# Designing a minibinder for a Bacillus DUF2314 domain-containing protein

Target sequence: MTWYLDNVYELNKEAPYTFYLPSSEVLEKLKVGDLVKLIFVSKNEEEDGFNGERMWVEIIERNEKKFVGELSNEPYRLDLKIGDKISFGMENICGARRSRVSNAGA

Starting binder: MKYLRVNGYILAVYYSDGKVIIEPADEKLLKKINGDGKRIIPADVSYKEIIKEIYELYRKNGLSKRILDVEWLD

Computed backbone of the complex, before any changes:
């Protein structure tokens, strides 16, 4: 594996006023179909400017605090493609977005 | 015309006269760069070529970061 996911709890601890975490309410309500933002970091050193990418992942499975998702961004550099499966935990989520708005017509 | 946010700044990307035009669409970015920041590249370029041009603009103006954050703004 040529990359890893960064730990957002550690990033928040290092920069509590500039790197924010999603609220616990948001994280508890995450479900299949929602989007989360993860920080992918290359294990290889790159000399041309950056070694990581923040990318959106669509949740396809959740078991309590563990998730599987599908990559929703085209990477600039990492050896991944849209649709690739990504396993992650709560400690990897730096942002969240609902994938659809319900009109609540029920 | 499409807009994207790259590491917190907004740029416009659009097709004109057989070329792709990339230019800042964010006053905060314009205040931090020399010139108008406009990039003109061939129309058959990929996403990677567009991001490369934007990142070169950032690097030349001291704005590059180690983690890339790109979002298309439809």
């Amino acid at each position: 594996m040529t990359w890893y996911l960064d730990n957002v709890y550690e990033l928040n601890k290092e920069a509590p006023y500039t790197f924010y975490l999603p609220s616990s309410e948001v994280l508890e309500k995450l479900k299949v179909g929602d989007l989360v933002k993860l920080i992918f970091v290359s294990k290889n050193e790159e000399e041309d400017g950056f070694n990581g990418e923040r990318m959106w992942v669509e949740i396809i499975e959740r078991n309590e605090k563990k998730f599987v998702g599908e990559l929703s961004n085209e990477p600039y550099r990492l050896d991944l493609k849209i649709g690739d499966k990504i396993s992650f935990g709560m400690e990897n989520i730096c942002g969240a977005r609902r994938s659809r708005v319900s009109n609540a017509g029920a | 015309m499409k807009y994207l946010r790259v590491n917190g700044y907004i740029l416009a990307v659009y097709y004109s006269d057989g070329k792709v035009i990339i230019e800042p669409a964010d006053e905060k970015l314009l205040k931090k760069i020399n010139g108008d920041g406009k990039r003109i590249i061939p129309a058959d370029v990929s996403y990677k070529e567009i991001i490369k041009e934007i990142y070169e603009l950032y690097r030349k103006n001291g704005l590059s970061k180690r983690i890339l954050d790109v979002e298309w703004l439809d």

All structures and outcomes here are computed, so mutants are judged by their predicted interfaces and not by measured affinity.

## Mutant 1

What does I51V/R59Q do in the binder's second helix?

Result: It scores below the starting binder, which remains the working design. Ile51 originally packs against target Tyr76, and Arg59 hydrogen-bonds to target Asp48's backbone. The mutant cannot be placed reliably; either shorter side chain may fall short of its partner.

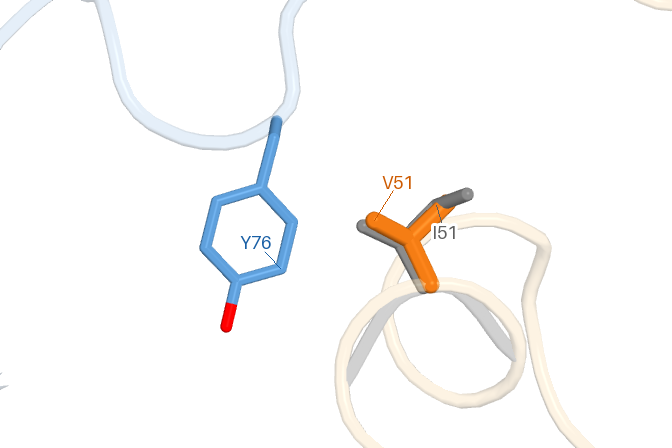
I51V is overlaid on the earlier pose near target Tyr76, with the old side chain gray, the new orange and target residues blue. These views use one predicted model apiece and draw its polar contacts as dashes; the text goes by what most predictions agree on, which may be fewer bonds.

## Mutant 2

How does D69Q fare on the binder's fifth strand?

Result: The mutant scores below the working design. Asp69 forms a salt bridge with target Lys37 and rests against target Arg54. Neutral glutamine gives up that charge pairing, which may explain the uncertain pose.

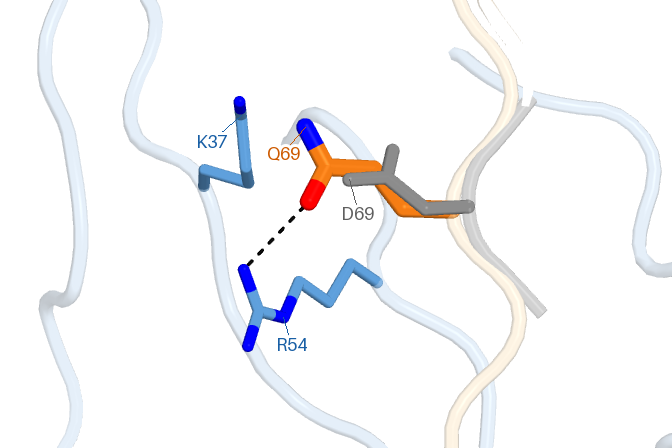
D69Q is shown with target Lys37 and Arg54.

## Mutant 3

What about I67N on the same strand?

Result: This also scores below the working design. Ile67 lies against target Ile39, Gly52 and Glu53. Polar, less strand-friendly asparagine probably suits this patch poorly, and no dependable pose emerges.

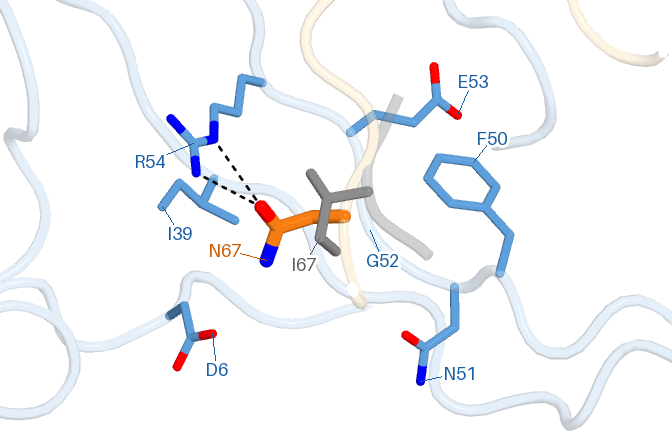
I67N appears with target residues including Ile39, Gly52 and Glu53.

## Mutant 4

What happens when I51F/R66M/I67L alters helix, loop and strand together?

Result: The combination scores below the working design. Its placement is unresolved. Besides disturbing the packing of Ile51 and Ile67, it replaces Arg66, whose backbone hydrogen-bonds with target Asn51 and Gly52. No single mutation can be blamed.

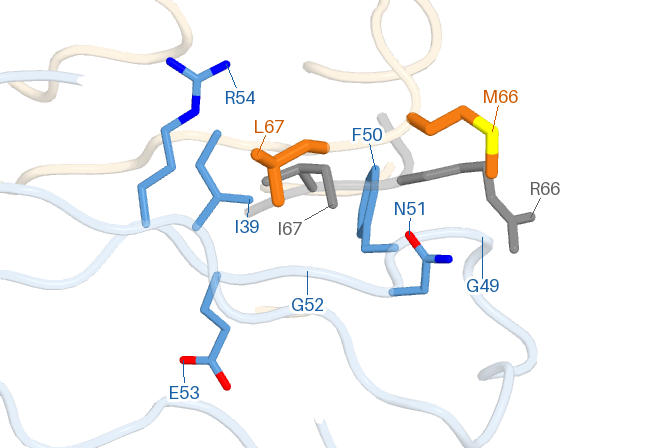
I67L and R66M are drawn near target Ile39, Asn51 and Gly52.

## Mutant 5

How does K48F/L68I, in helix and strand, compare?

Result: It scores below the working design. Lys48 and Leu68 both touch target Tyr76; Leu68 also meets target Phe50 and pairs its backbone with target Gly52 and Arg54. Either new shape could disrupt this cluster, and the modelled arrangement is unreliable.

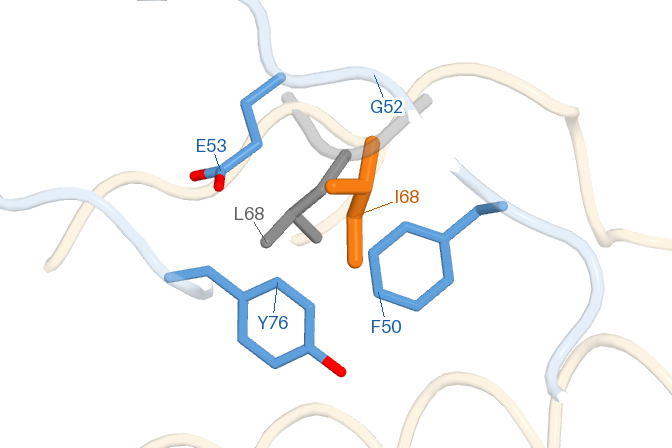
L68I is shown with target Phe50, Gly52, Glu53 and Tyr76.

## Mutant 6

What does I67S do to the strand?

Result: Serine scores below isoleucine. Docking becomes uncertain, plausibly because so small a side chain covers little of target Ile39 and lacks isoleucine's strand-favoring branch.

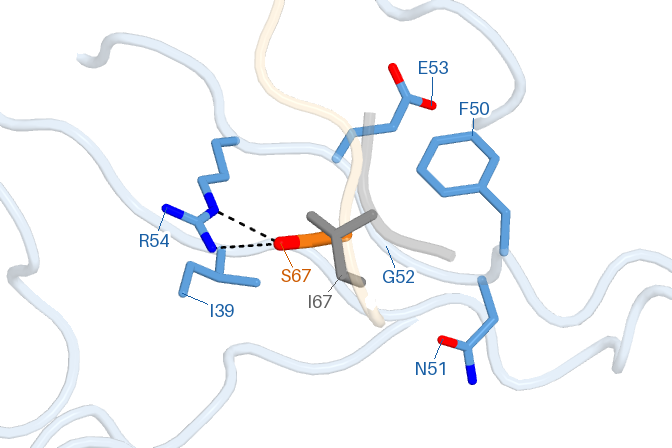
I67S appears near target Ile39, Gly52 and Glu53.

## Mutant 7

How does Y55F fare in the second helix?

Result: It scores about level with the working design and is not kept. Phe55 retains tyrosine's contact with target Phe50 and adds target Asp48, while binder Arg66 gains packing and a hydrogen bond with target Asn51. The tyrosine hydroxyl seems dispensable.

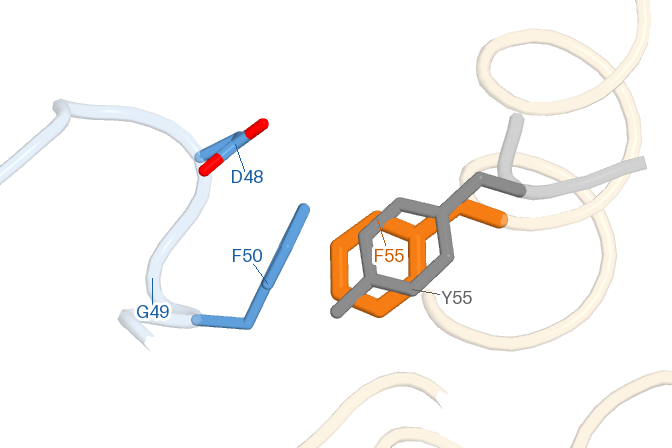
Y55F is drawn with target Asp48, Gly49 and Phe50.

## Mutant 8

What follows from R66K/I67T, where loop meets strand?

Result: The score is essentially unchanged, so the working design stays. Lys66 preserves the backbone bonds to target Asn51 and Gly52. Thr67 still touches target Gly52 and Glu53, trading Ile39 for Arg54. Unlike asparagine and serine, threonine shares isoleucine's beta branch, which may explain its tolerance in this pair.

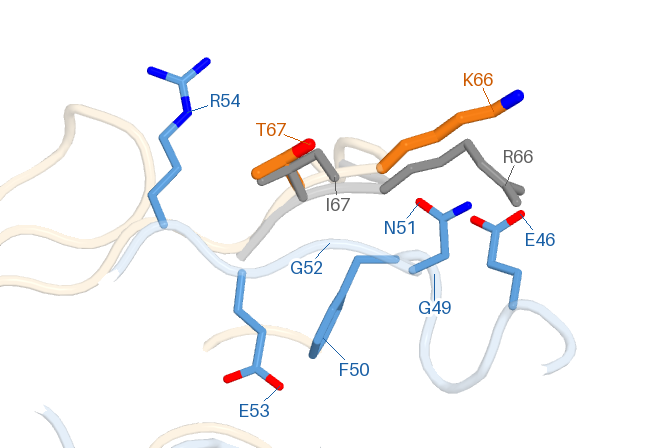
I67T and R66K sit near target Asn51, Gly52, Glu53 and Arg54.

## Mutant 9

What does K48Y/I51E do in the second helix?

Result: The pair scores below the working design. Both original side chains lean on target Tyr76, and the mutant finds no convincing pose. Burying glutamate's charge could be costly, although Tyr48 may contribute.

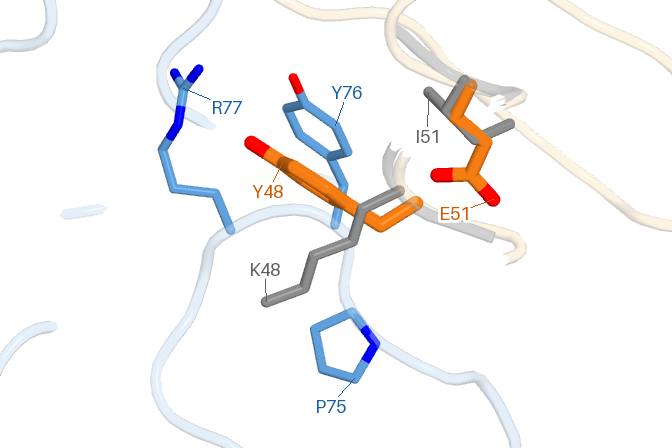
K48Y and I51E are overlaid on the earlier pose beside target Pro75, Tyr76 and Arg77.

## Mutant 10

How does K65F/D69L/E71K, across loop and strand, perform?

Result: It scores below the working design. Lys65 only grazes the target, but Asp69 and Glu71 form salt bridges with target Lys37 and Arg97. Removing one charge and reversing the other plausibly explains the ill-defined complex.

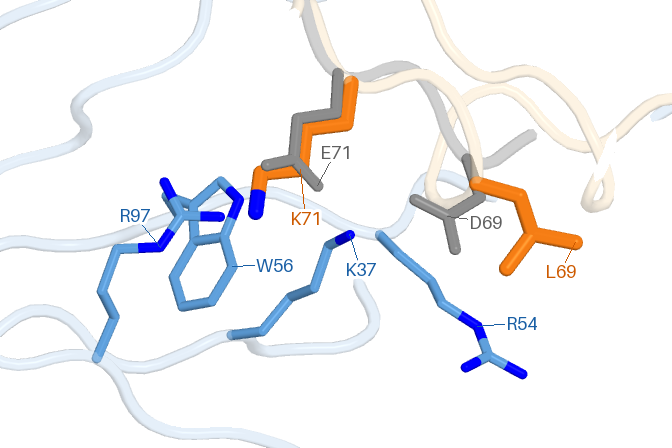
D69L and E71K are overlaid on the earlier pose with target Lys37, Arg54, Trp56 and Arg97.

## Mutant 11

What comes of Y55S/R66K in helix and loop?

Result: This mutant scores above the working design and replaces it. Ser55 still touches target Phe50. Lys66 keeps its backbone bonds and now packs against target Asn51, while binder Leu68 picks up target Glu53. The strand may settle more closely, but neither mutation is tested alone.

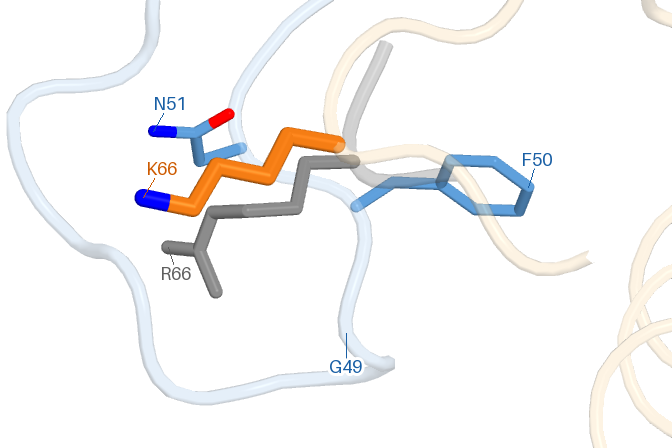
R66K is shown with target Gly49, Phe50 and Asn51.

## Mutant 12

What does L68F do on the strand?

Result: It scores far below the new working design. Leu68 fits among target Phe50, Glu53 and Tyr76. A rigid ring may crowd that space and strain the backbone pairing; the pose becomes doubtful.

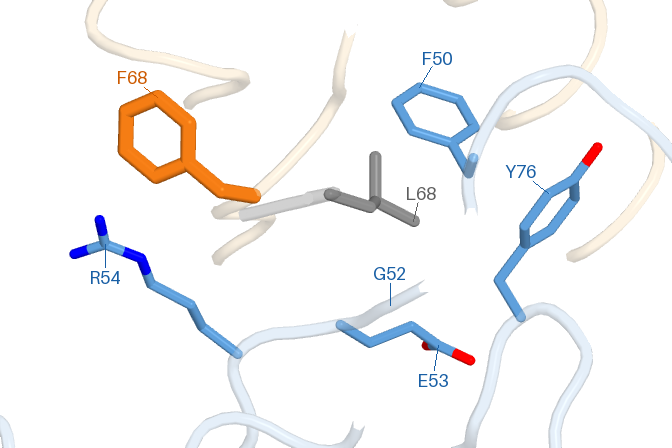
L68F is overlaid on the earlier pose near target Phe50, Glu53 and Tyr76.

## Mutant 13

And L68V at the same position?

Result: Valine too scores far below leucine. With no trustworthy pose, the reason is inferred: valine may be too short to span target Phe50 and Tyr76.

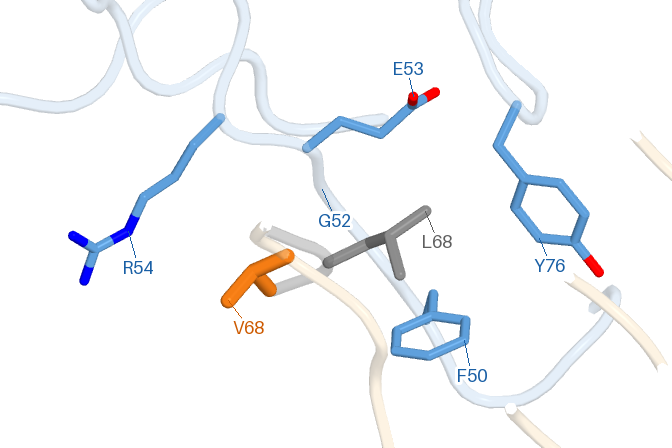
L68V is overlaid on the earlier pose beside target Phe50, Glu53 and Tyr76.

## Mutant 14

How does R5E/S64L/V70A, in two strands and a loop, fare?

Result: The trio scores above the working design and is carried forward. None of the old residues contacts the target consistently, nor does Glu5. Leu64 now packs against target Gly49 and Phe50, and Ala70 brushes target Asn73. The added hydrophobic contact could help, but its share is not isolated.

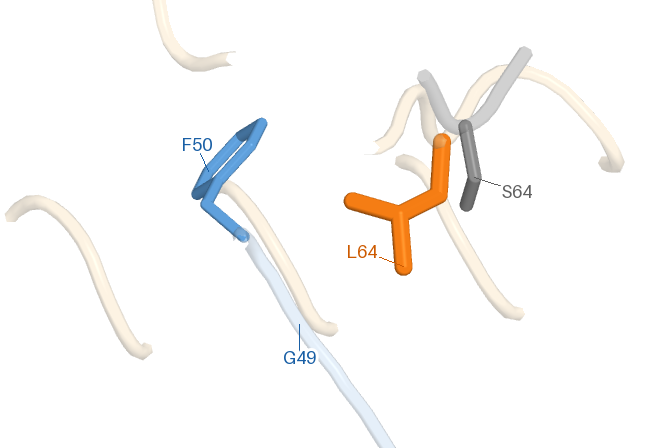
S64L appears with target Gly49 and Phe50.

## Mutant 15

What happens with L68N on the strand?

Result: The mutant scores far below the working design. Its position on the target is unclear. Asparagine resembles leucine in size, but a polar amide probably suits the space between target Phe50 and Tyr76 poorly.

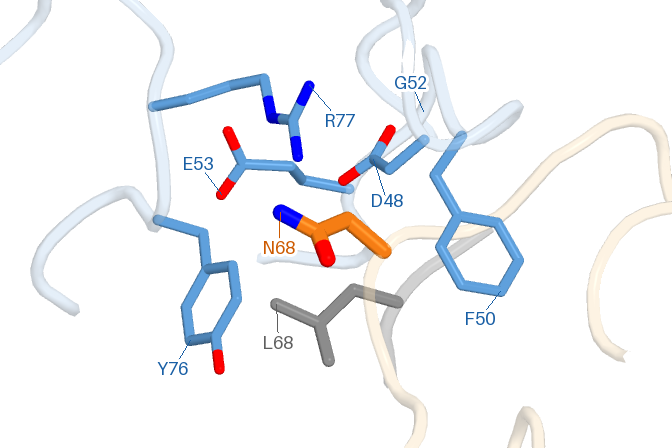
L68N is drawn near target Phe50, Glu53 and Tyr76.

## Mutant 16

What does N7D/E56F/K66P do in two loops and the second helix?

Result: It scores far below the working design. Asn7 only skims target Phe50, and Glu56 has no persistent partner. Proline lacks an amide hydrogen and constrains the backbone, so it could upset Lys66's pairing with target Asn51 and Gly52. The unresolved pose and accompanying mutations leave this tentative.

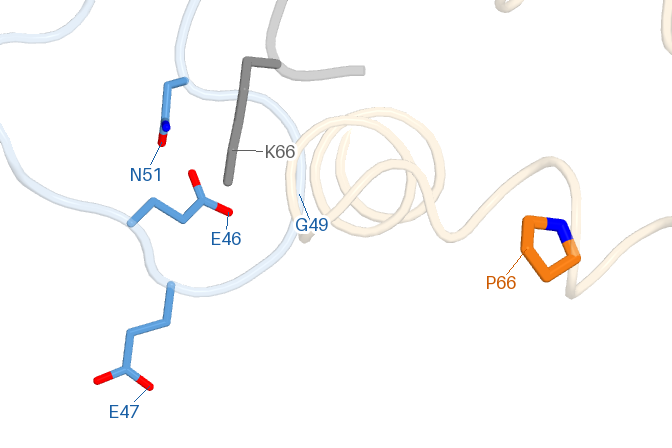
K66P is overlaid on the earlier pose near target Glu46, Glu47, Gly49 and Asn51.

## Mutant 17

How does the helix mutation I51F fare alone?

Result: Phenylalanine scores far below isoleucine. Ile51 now nestles against both target Phe50 and Tyr76, where another ring may not fit. No reliable placement is found.

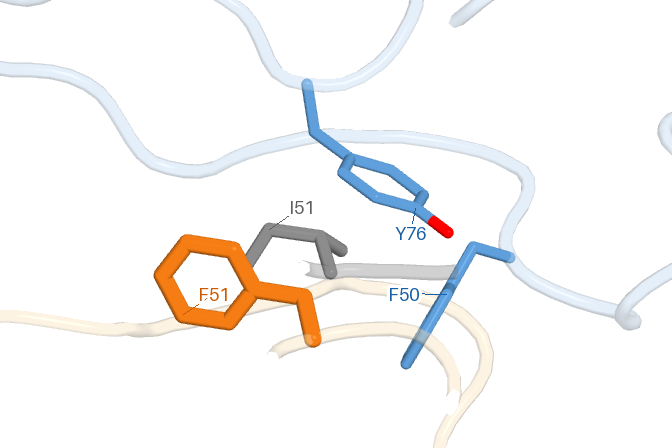
I51F is shown with target Phe50 and Tyr76.

## Mutant 18

What does S55R do in the same helix?

Result: It scores far above the working design and takes its place. Ser55 touches only target Phe50. Arg55 packs against target Phe50 and Tyr76, forms a salt bridge with target Asp48 and hydrogen-bonds to that residue's backbone. Its reach and charge apparently outweigh possible repulsion from target Arg77.

Elsewhere, binder Ile67 gains target Asn51, and binder Glu71 hydrogen-bonds to target Trp56. Binder Ile51 loses target Phe50, and binder Leu64 loses both its packing contacts.

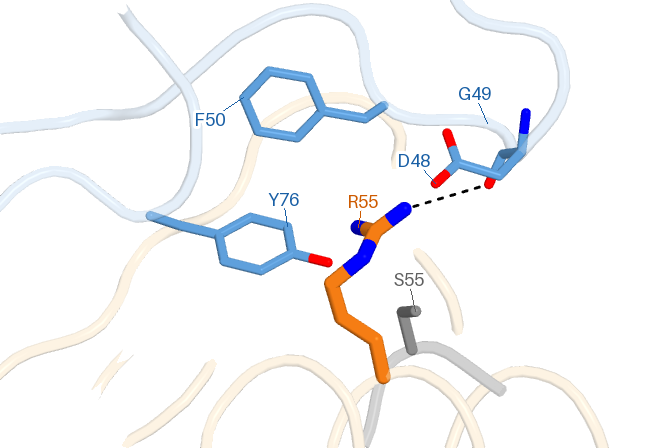
S55R appears with target Asp48, Gly49, Phe50 and Tyr76.

## Mutant 19

What follows from Y3L/D26S/Y58F, in the first strand, a loop and the second helix?

Result: It scores below the working design, which is retained. None of these positions holds a lasting target contact before or after. Binder Tyr47 gains target Tyr76 and binder Ile51 regains target Phe50. Binder Arg55 trades target Tyr76 for Gly49, and binder Ile67 loses target Asn51. These indirect shifts do not clearly explain the drop.

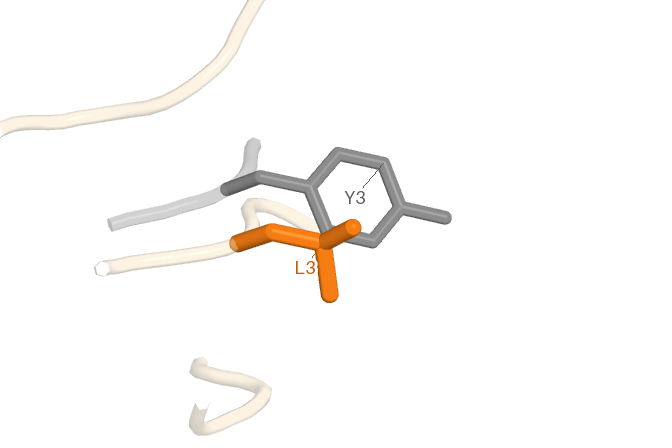
Y3L is shown with no target residue close enough to draw.

## What the target wants from a binder

The best design is mutant 18, carrying R5E/Y55R/S64L/R66K/V70A. It scores far above the start and has a confidently predicted interface.

Final sequence: MKYLEVNGYILAVYYSDGKVIIEPADEKLLKKINGDGKRIIPADVSYKEIIKEIRELYRKNGLLKKILDAEWLD

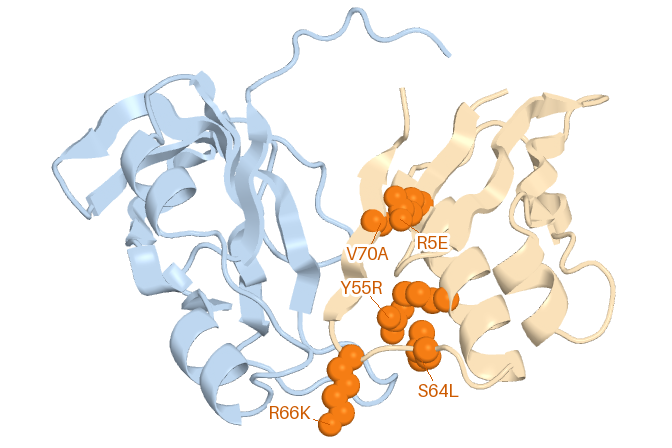
The final complex shows the target in pale blue, the binder in pale orange and the changed side chains as orange spheres.

The predictions favor a binder strand paired with the target's edge: Lys66 bonds through its backbone to target Asn51, and Leu68 to target Gly52 and Arg54. Position 67 appears to want a beta-branched side chain, and position 68 leucine. Acidic binder residues meet the target's positive charges: Asp69 with Lys37, Glu71 with Arg97, and Asp74, never varied, with Arg100.

On the helix, Tyr47 rests on target Glu74, while Lys48 and Ile51 cover target Tyr76. The clearest predicted gain from one mutation is arginine at 55, which reaches target Asp48 while packing against both aromatic residues.

The predictions disfavor phenylalanine at binder position 51, asparagine or serine at 67, phenylalanine, valine or asparagine at 68, and losing the charge at 69. Proline at 66 and lysine at 71 are also suspect, though each appears only in combination.